How can a small helical protein hold on to a surface where greasy side chains lie among charged ones? Burying nonpolar groups is generally favorable, but any charge buried with them loses its water and needs a partner in return. That is the problem posed by this site on YtfE, a RIC-family iron-sulfur cluster repair protein from Lachnospiraceae.

Target sequence, possibly one domain of the protein: MITTEMINKLKAKIEKQEEAQKMTVEEIIDDIIKSHHEKERRAMDAILEKIKEYESKKKVVDDEKLMGIFGTFRRMSVELARHFEKEEYEVFPIMKAGENSQDLFMKISELEDEHGKTEGYIADITKDSEFFSYKEKDKKLMGIYEKMKALFVDISEHEGKEDGVLFPKFEV

Starting design, a 77-residue minibinder with three helices: MDESEESIEERRRFARRVLKEFRRRSRKDYRAALSYIQIYISALFYVADSDNEAAFALLRVLLEIRRRYRERLRERR

Predicted complex (target, then binder):
Amino acid sequence: MITTEMINKLKAKIEKQEEAQKMTVEEIIDDIIKSHHEKERRAMDAILEKIKEYESKKKVVDDEKLMGIFGTFRRMSVELARHFEKEEYEVFPIMKAGENSQDLFMKISELEDEHGKTEGYIADITKDSEFFSYKEKDKKLMGIYEKMKALFVDISEHEGKEDGVLFPKFEV
Amino acid sequence: MDESEESIEERRRFARRVLKEFRRRSRKDYRAALSYIQIYISALFYVADSDNEAAFALLRVLLEIRRRYRERLRERR
Repeated sequence: MITTEMINKLKAKIEKQEEAQKMTVEEIIDDIIKSHHEKERRAMDAILEKIKEYESKKKVVDDEKLMGIFGTFRRMSVELARHFEKEEYEVFPIMKAGENSQDLFMKISELEDEHGKTEGYIADITKDSEFFSYKEKDKKLMGIYEKMKALFVDISEHEGKEDGVLFPKFEV
Repeated sequence: MDESEESIEERRRFARRVLKEFRRRSRKDYRAALSYIQIYISALFYVADSDNEAAFALLRVLLEIRRRYRERLRERR
């Protein structure tokens, strides 16, 4: 149901993004690491652990769509963790140093491509779970889905800061 | 799920507003448009559930638009 509450949350998110436009490179990078990368790493680890617990009960073998959803999430998690490491150890230090090179532009393009791939995994999971709509009274699966939604919210905000605020600071 | 005429019209009006804003921004700058659409996608994930077909339908549309804009951005490089 689309409500006044949802519209108000959208307005608040837009204002937050506009505030980020005013941040320095160092400030936005520190915010991304602290507010998104750290939280998303913990969320992925927690979800993966809950998936392992769920699978130990053998119900997933009888549900090919659910097996596919969990497999896609595992693949996304590995690639996203590598993506964070590339940003934190390779690209963000160059950005903080104020370097403006062709090598940096190529690295930014690679990061943007990786954002698109992550978005593809999220879209596949959202579609295959029918928008997290499994109607069984399986509290453990519903808990996993709620955590995935919260993670996907954070990833979308995270990518918005990188694509719309951070990366444009280095493009001519 | 409440399917009153008022609820349906609210969902349509919201969807039209979102798409209008997205189109306006995308004419200006593809990266700005991507950043803007991420905000809407984030909000839709937050409030949508299995009984909110309008939010689900809009999210599906926005995910596809984002995918297409990622492809266009890649092609321009």

All structures and binding outcomes here come from a computational model, and none is measured in an experiment. Each trial edits the running best and is compared with it.

What happens with p.Ile39Leu/p.Phe56Leu, in the binder's second and third helices?

Prediction: The variant is a better predicted binder and becomes the running best. Leu39 lies against target Lys13, Ile14 and Gln17, as isoleucine does, and Leu56 keeps phenylalanine's contact with target Phe131. With the partners unchanged, the contacts do not explain the gain.

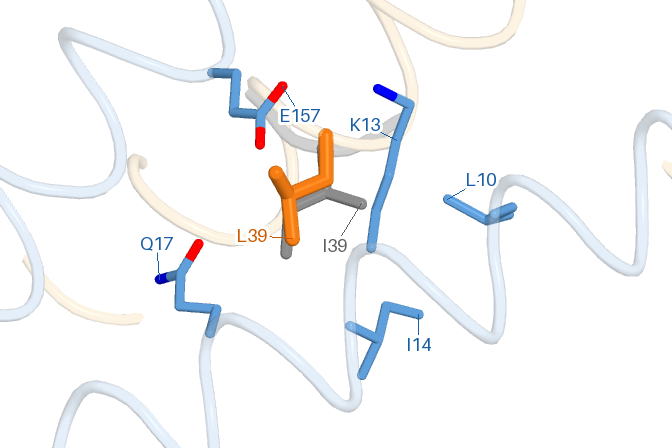
Close-up of p.Ile39Leu with target Lys13, Ile14 and Gln17, showing the old side chain in gray, the new one in orange and target residues in blue. Each close-up shows one of several predicted models, with close polar atoms joined by dashes; the text goes by what most predictions agree on, which may be fewer bonds.

How does p.Arg13Glu/p.Ala43Leu/p.Arg77Lys fare?

Prediction: It is a better predicted binder, and all three edits carry forward. In the second helix, Ala43 touches target Leu10, while the longer Leu43 also reaches Met6, plausibly burying more nonpolar surface. At the binder's tip, Lys77 only grazes target Ser109, giving up arginine's hydrogen bonds there and its salt bridges to Glu112 and Asp113. Binder position 13 has no lasting contact in either form.

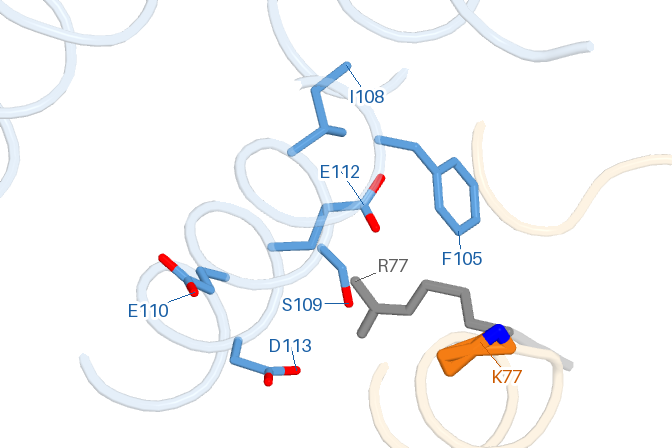
Close-up of p.Arg77Lys with target Ser109, Glu112 and Asp113.

What follows from p.Arg31Tyr/p.Tyr36Leu, both in the second helix?

Prediction: A far poorer predicted binder results, and it is set aside. The model cannot place it reliably, so its contacts are unknown. Binder Arg31 forms salt bridges with target Glu112 and Glu171, which neutral tyrosine cannot do. That loss is a reasonable suspect, although Tyr36, with no consistent target contact, could matter to the binder's own fold.

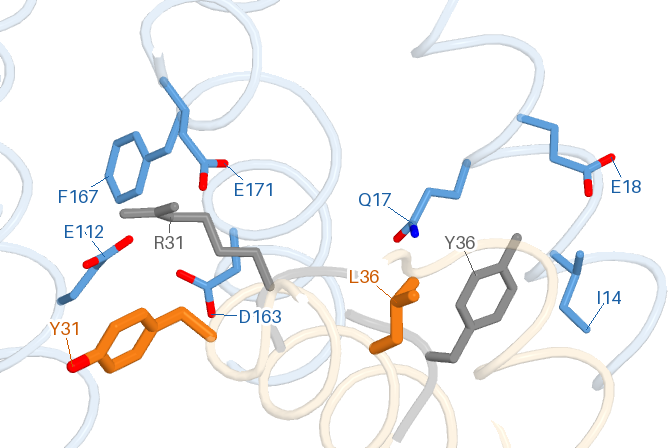
Close-up of p.Arg31Tyr/p.Tyr36Leu, laid onto the earlier design's pose, with target Glu112 and Glu171.

Where does p.Ser35Asn/p.Tyr46Leu/p.Arg70Trp lead?

Prediction: This is a much poorer predicted binder, with no dependable pose, and the running best stands. In that design, Ser35 hydrogen-bonds to target Gln17 and the Gly160 backbone, Tyr46 rests on target Lys9, and Arg70 pairs with target Glu119 and Asp163. Tryptophan would put a bulky, uncharged ring beside those acids, but any of the edits could contribute.

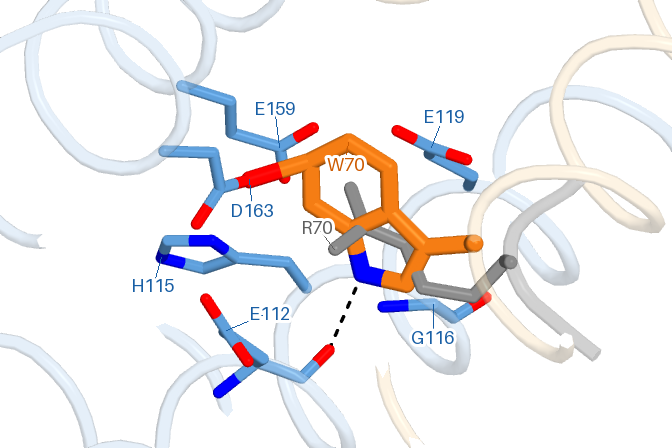
Close-up of p.Arg70Trp with target Glu119 and Asp163.

What about p.Ala54Met/p.Arg66Lys, in the third helix?

Prediction: The pair gives a far poorer predicted binder and is dropped. No trustworthy pose emerges. Binder Ala54 has no regular target partner, while Arg66 lies against target Glu119. Lysine keeps the charge, so arginine's reach and flat guanidinium group may matter, or methionine may disturb the binder itself.

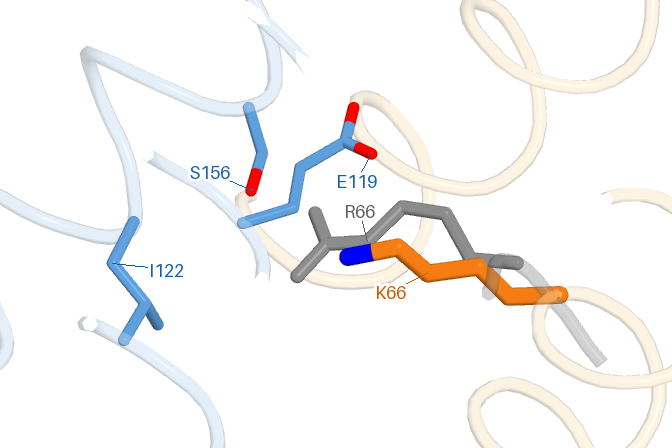
Close-up of p.Arg66Lys, laid onto the earlier design's pose, with target Glu119.

How does the design respond to p.Gln38Asp/p.Asn52Val/p.Arg70His?

Prediction: It becomes a much poorer predicted binder of uncertain placement, so nothing is kept. Binder Gln38, in the second helix, hydrogen-bonds to target Glu119 and Glu159, which would probably repel aspartate. Histidine at 70 is shorter than arginine and mostly neutral, a poor substitute in its salt bridges. The binder's loop residue Asn52 only brushes target Met1.

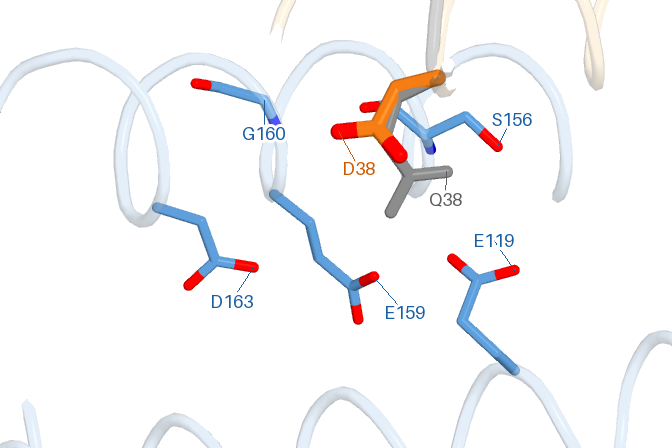
Close-up of p.Gln38Asp with target Glu119 and Glu159.

And p.Glu10Arg/p.Gln38Phe?

Prediction: The result is a far poorer predicted binder, which cannot be placed with confidence and is discarded. Binder Glu10, in the first helix, has no steady partner on the target. Phenylalanine at 38 cannot supply glutamine's hydrogen bonds and may crowd target Ser156 and Gly160.

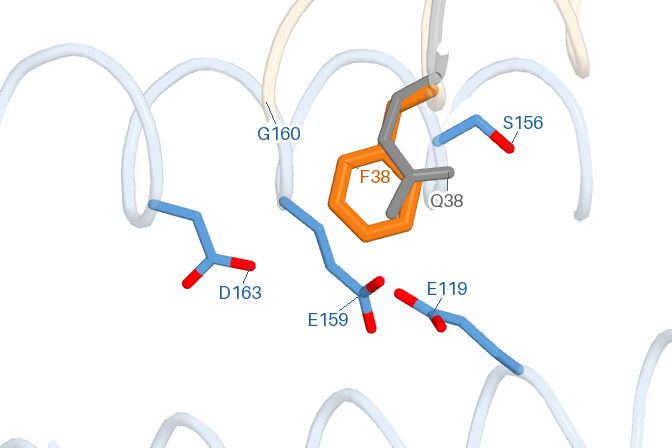
Close-up of p.Gln38Phe with target Glu119, Ser156, Glu159 and Gly160.

What is the effect of p.Phe14Met/p.Leu59Val, in the first and third helices?

Prediction: The variant is a much poorer predicted binder, without a reliable pose, and the running best is unchanged. Binder Phe14 nestles against target Ile2, Ile7 and Leu10, and binder Leu59 meets target Phe131. Both replacements are nonpolar but smaller, and may leave gaps. Valine also suits a helix less well than leucine.

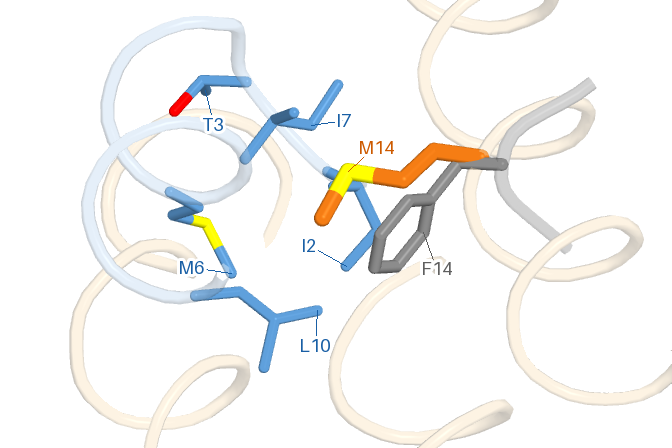
Close-up of p.Phe14Met, laid onto the earlier design's pose, with target Ile2, Ile7 and Leu10.

What comes of p.Gln38Leu/p.Ser42Phe, a helical turn apart?

Prediction: A far poorer predicted binder comes of it, too uncertain in position to read, and it is set aside. Binder Ser42 hydrogen-bonds to target Lys13 and sits against Val153, where a ring may not fit. Together the edits remove the hydrogen-bonding side chains at both 38 and 42, which could leave target charges without partners.

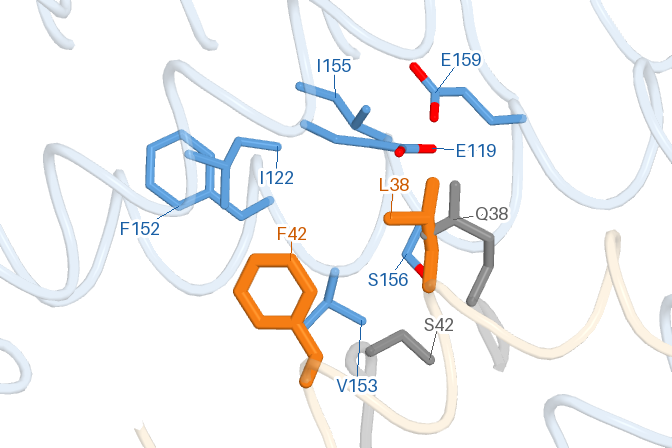
Close-up of p.Gln38Leu/p.Ser42Phe with target Glu119, Val153, Ser156 and Glu159.

How does p.Arg11Leu/p.Phe45Tyr compare?

Prediction: It is a better predicted binder and takes over as the running best. In the second helix, Tyr45 keeps phenylalanine's packing against target Ile122, Thr126, Phe132 and Phe152, and adds a hydrogen bond to Thr126. A hydroxyl suits this mostly nonpolar patch with a polar member. Binder Leu11 retains target Ile2 but loses arginine's contact with Met1, and its share in the gain is unknown.

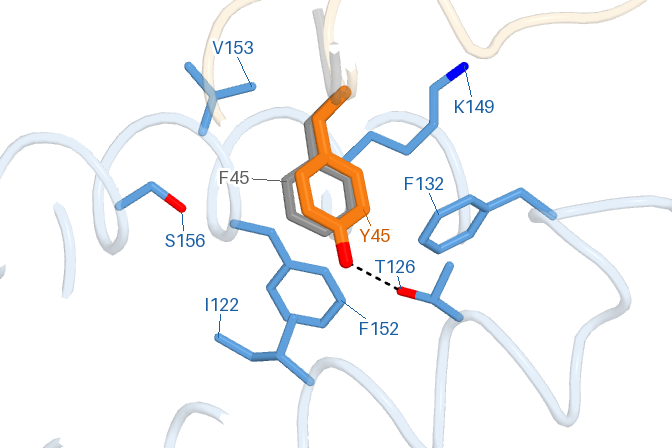
Close-up of p.Phe45Tyr with target Ile122, Thr126, Phe132 and Phe152.

What does p.Ser42Gln/p.Asn52Leu/p.Lys77Glu do?

Prediction: It makes a much poorer predicted binder, with no credible pose, and is not kept. Binder Ser42 now sits against target Val153 and Glu157. Glutamine is polar but, like phenylalanine, larger, which suggests limited room. Lys77 by now bonds to target Ser109 and pairs with Glu112, so glutamate would turn attraction into repulsion. The binder also gives up Asn52, which touches target Met1.

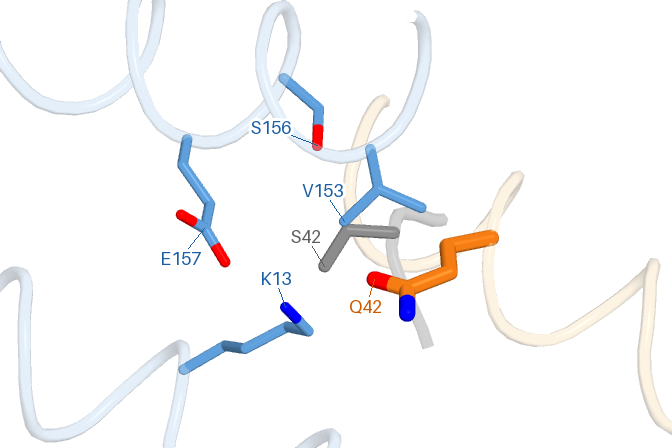
Close-up of p.Ser42Gln with target Lys13, Val153 and Glu157.

What happens with p.Tyr46Asp/p.Leu59Trp, in the second and third helices?

Prediction: This is a better predicted binder, and both edits carry forward. Where Tyr46 hydrogen-bonds to target Lys9, Asp46 forms salt bridges with Lys9 and Lys13, a natural match of charges. Binder Trp59 leaves leucine's partner, target Phe131, and lies on Glu119 and Ala123. The whole pose shifts: binder Tyr30 gains target Pro168, while binder Arg31 loses its bridge to Glu112. The gain may therefore reflect the new seating as well as either side chain.

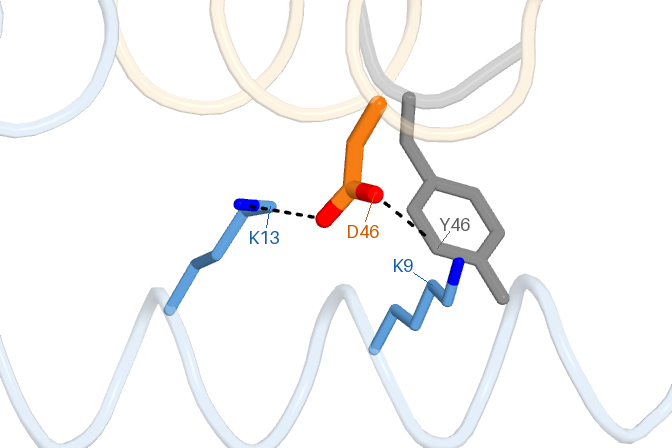
Close-up of p.Tyr46Asp with target Lys9 and Lys13, the old binder laid onto the new pose.

Where does p.Glu10Tyr/p.Leu34Met leave the design?

Prediction: The variant is a better predicted binder and becomes the running best. Binder Tyr10 packs against target Met1, replacing glutamate's hydrogen bond to that residue's backbone. In the second helix, Met34 rests on target Pro168 just as leucine does. Nearby, binder Tyr30 trades backbone hydrogen bonds for one to the target's Glu171 side chain, and binder Arg31 reaches Val172. Flexible methionine may let this region settle, though the edits are not separated.

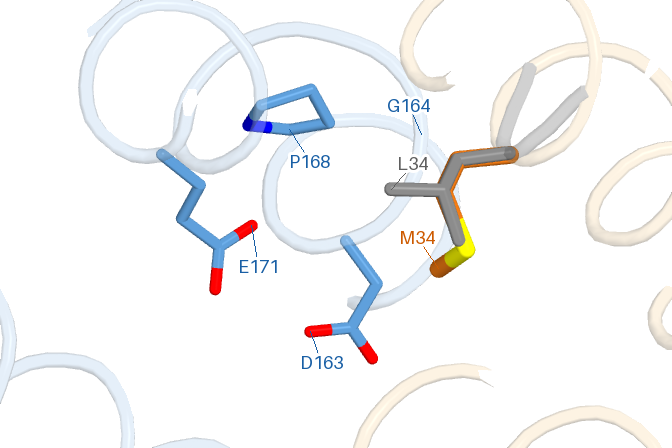
Close-up of p.Leu34Met with target Pro168 and Glu171.

How does p.Gln38Leu/p.Asp46Glu/p.Arg74Lys fare?

Prediction: It is a far poorer predicted binder, and the running best stays. Binder Gln38 now lies against target Gly160, Asp163 and Gly164, whereas Leu38 meets Glu159 in a shifted pose. Glu46 keeps the bridges to both target lysines but loses Val153. In the third helix, Arg74 touches target Phe105, bonds to Ser109 and pairs with Glu112 and Asp113, while Lys74 merely skims Asp113. Retaining a charge apparently does not guarantee retaining its contacts.

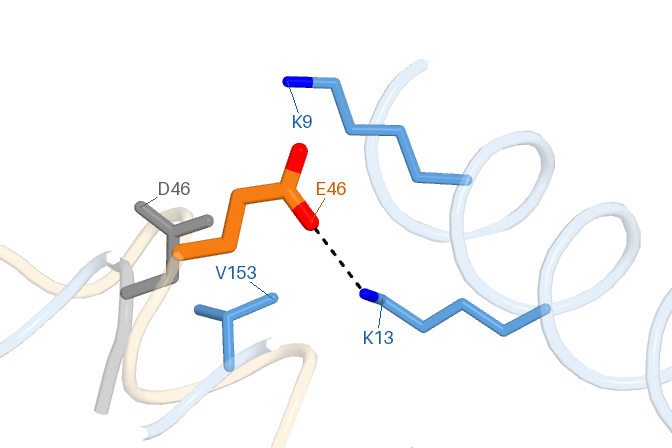
Close-up of p.Asp46Glu with target Lys9, Lys13 and Val153, the old binder laid onto the new pose.

What follows from p.Asp51Pro/p.Arg66Gln?

Prediction: A much poorer predicted binder follows, and it is dropped. Binder Arg66 bridges target Glu119 and Asp163, but neutral Gln66 holds only Glu119, through packing and a hydrogen bond. In the binder's loop, Pro51 touches target Ser133, where aspartate has no lasting contact. The pose moves, and binder Tyr30 loses target Pro168 and Glu171. Taken with the lysine trial, this suggests that position 66 needs arginine's shape along with its charge.

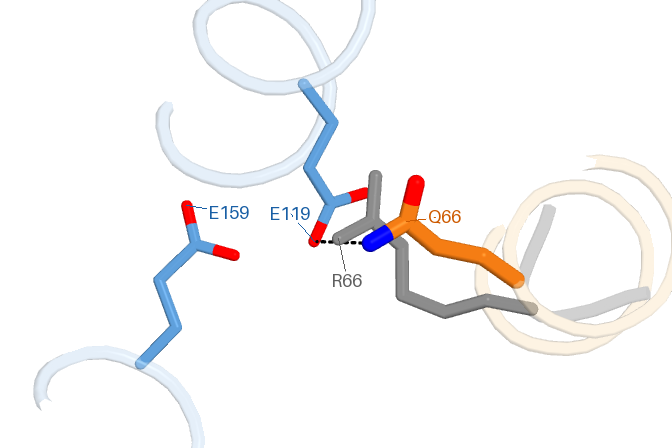
Close-up of p.Arg66Gln with target Glu119 and Glu159, the old binder laid onto the new pose.

What about p.Tyr10Glu/p.Gln38His?

Prediction: The pair yields a far poorer predicted binder and is not kept. Binder Glu10 only grazes target Met1 and Ile2, giving up tyrosine's packing. His38 hydrogen-bonds to target Asp163 and touches Glu159 and Gly160, but loses Gly164. Again the binder shifts and its Tyr30 comes off the target, so a new hydrogen bond need not mean a better fit.

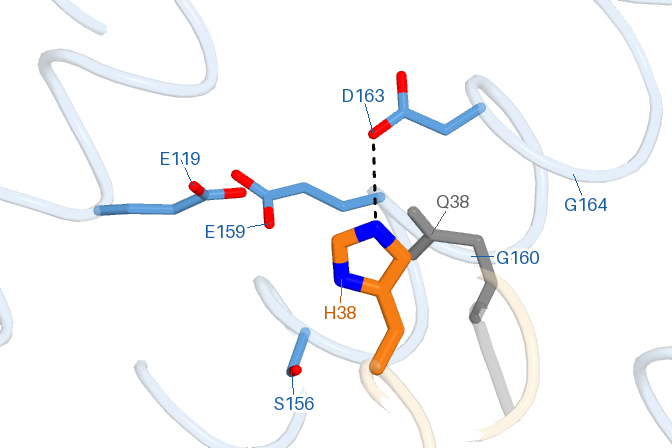
Close-up of p.Gln38His with target Glu159, Gly160, Asp163 and Gly164.

And p.Phe14Leu/p.Gln38His?

Prediction: This too is a much poorer predicted binder, leaving the running best in place. Binder Leu14 fails to keep phenylalanine's contact with target Ile2. His38 makes the same contacts as in the previous trial, and the shifted pose again costs Tyr30 its hold. The repetition points toward histidine, although it is never tried alone.

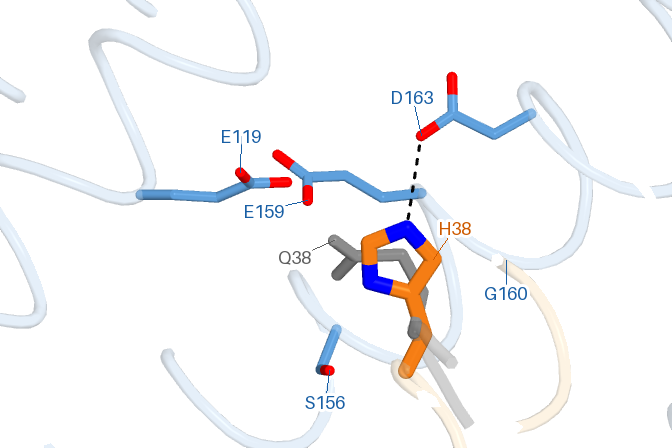
Close-up of p.Gln38His with target Glu159, Gly160 and Asp163, the old binder laid onto the new pose.

What is the effect of p.Val47Ile/p.Asp51Pro/p.Leu56Phe?

Prediction: The variant is about equally good as a predicted binder, and the running best stays. Binder Ile47 touches target Met6, as valine does. Phe56 adds target Ala123 and Lys127 to leucine's Thr126 and Phe131, with no net benefit. Binder Pro51 makes no steady contact, and its apparent harmlessness here suggests that p.Arg66Gln drives the earlier loss.

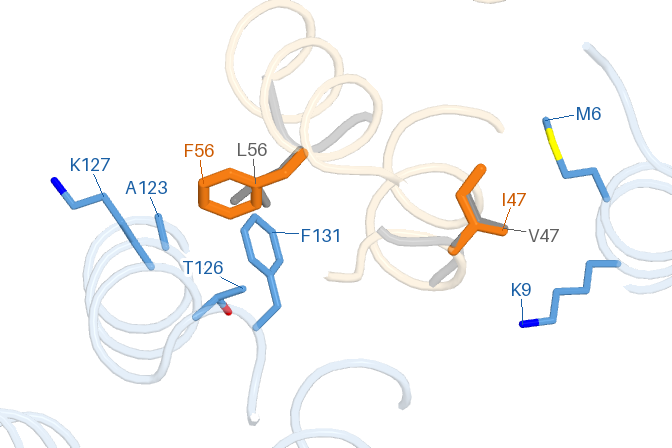
Close-up of p.Leu56Phe/p.Val47Ile with target Met6, Ala123, Thr126, Lys127 and Phe131.

The overall best is the design reached with p.Glu10Tyr/p.Leu34Met. It is a far better predicted binder than the start, and its interface is modelled with confidence.

Final sequence: MDESEESIEYLREFARRVLKEFRRRSRKDYRAAMSYIQLYISLLYDVADSDNEAALALWRVLLEIRRRYRERLRERK

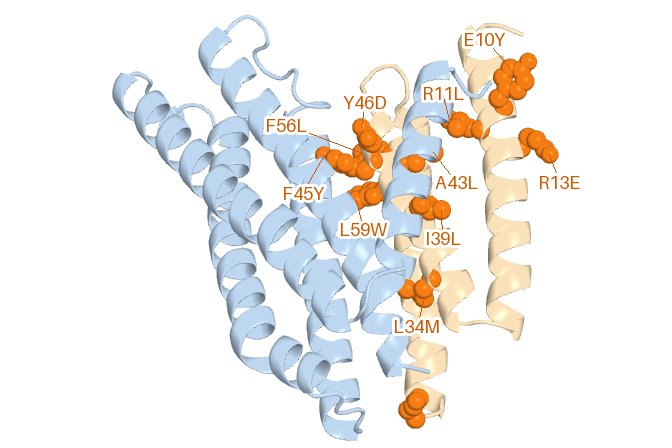
The whole final complex, with the target in pale blue, the binder in pale orange and side chains that differ from the start as orange spheres.

What, then, does this target want? Since edits always come in groups, the preferences are inferences. Along the binder's second helix, the predictions favor leucines at 39 and 43 against the target's Lys9 to Gln17 stretch, Tyr45 on the nonpolar patch around target Thr126, and Asp46 beside target Lys9 and Lys13. Binder Tyr30, Arg31 and Met34 cover target Pro168, while Tyr10 and Phe14 meet the target's first residues.

On the third helix, the predictions favor a large Trp59 over target Glu119 and Ala123, and arginines at 66, 70 and 74 facing target Glu112, Asp113, Glu119 and Asp163. Binder positions 47, 51 and 56 appear more tolerant.

The predictions disfavor replacing binder Gln38, enlarging Ser42, shrinking Phe14 or placing an acid at 77. They also disfavor exchanging the arginines at 31, 66, 70 and 74, even for lysine where that is tried.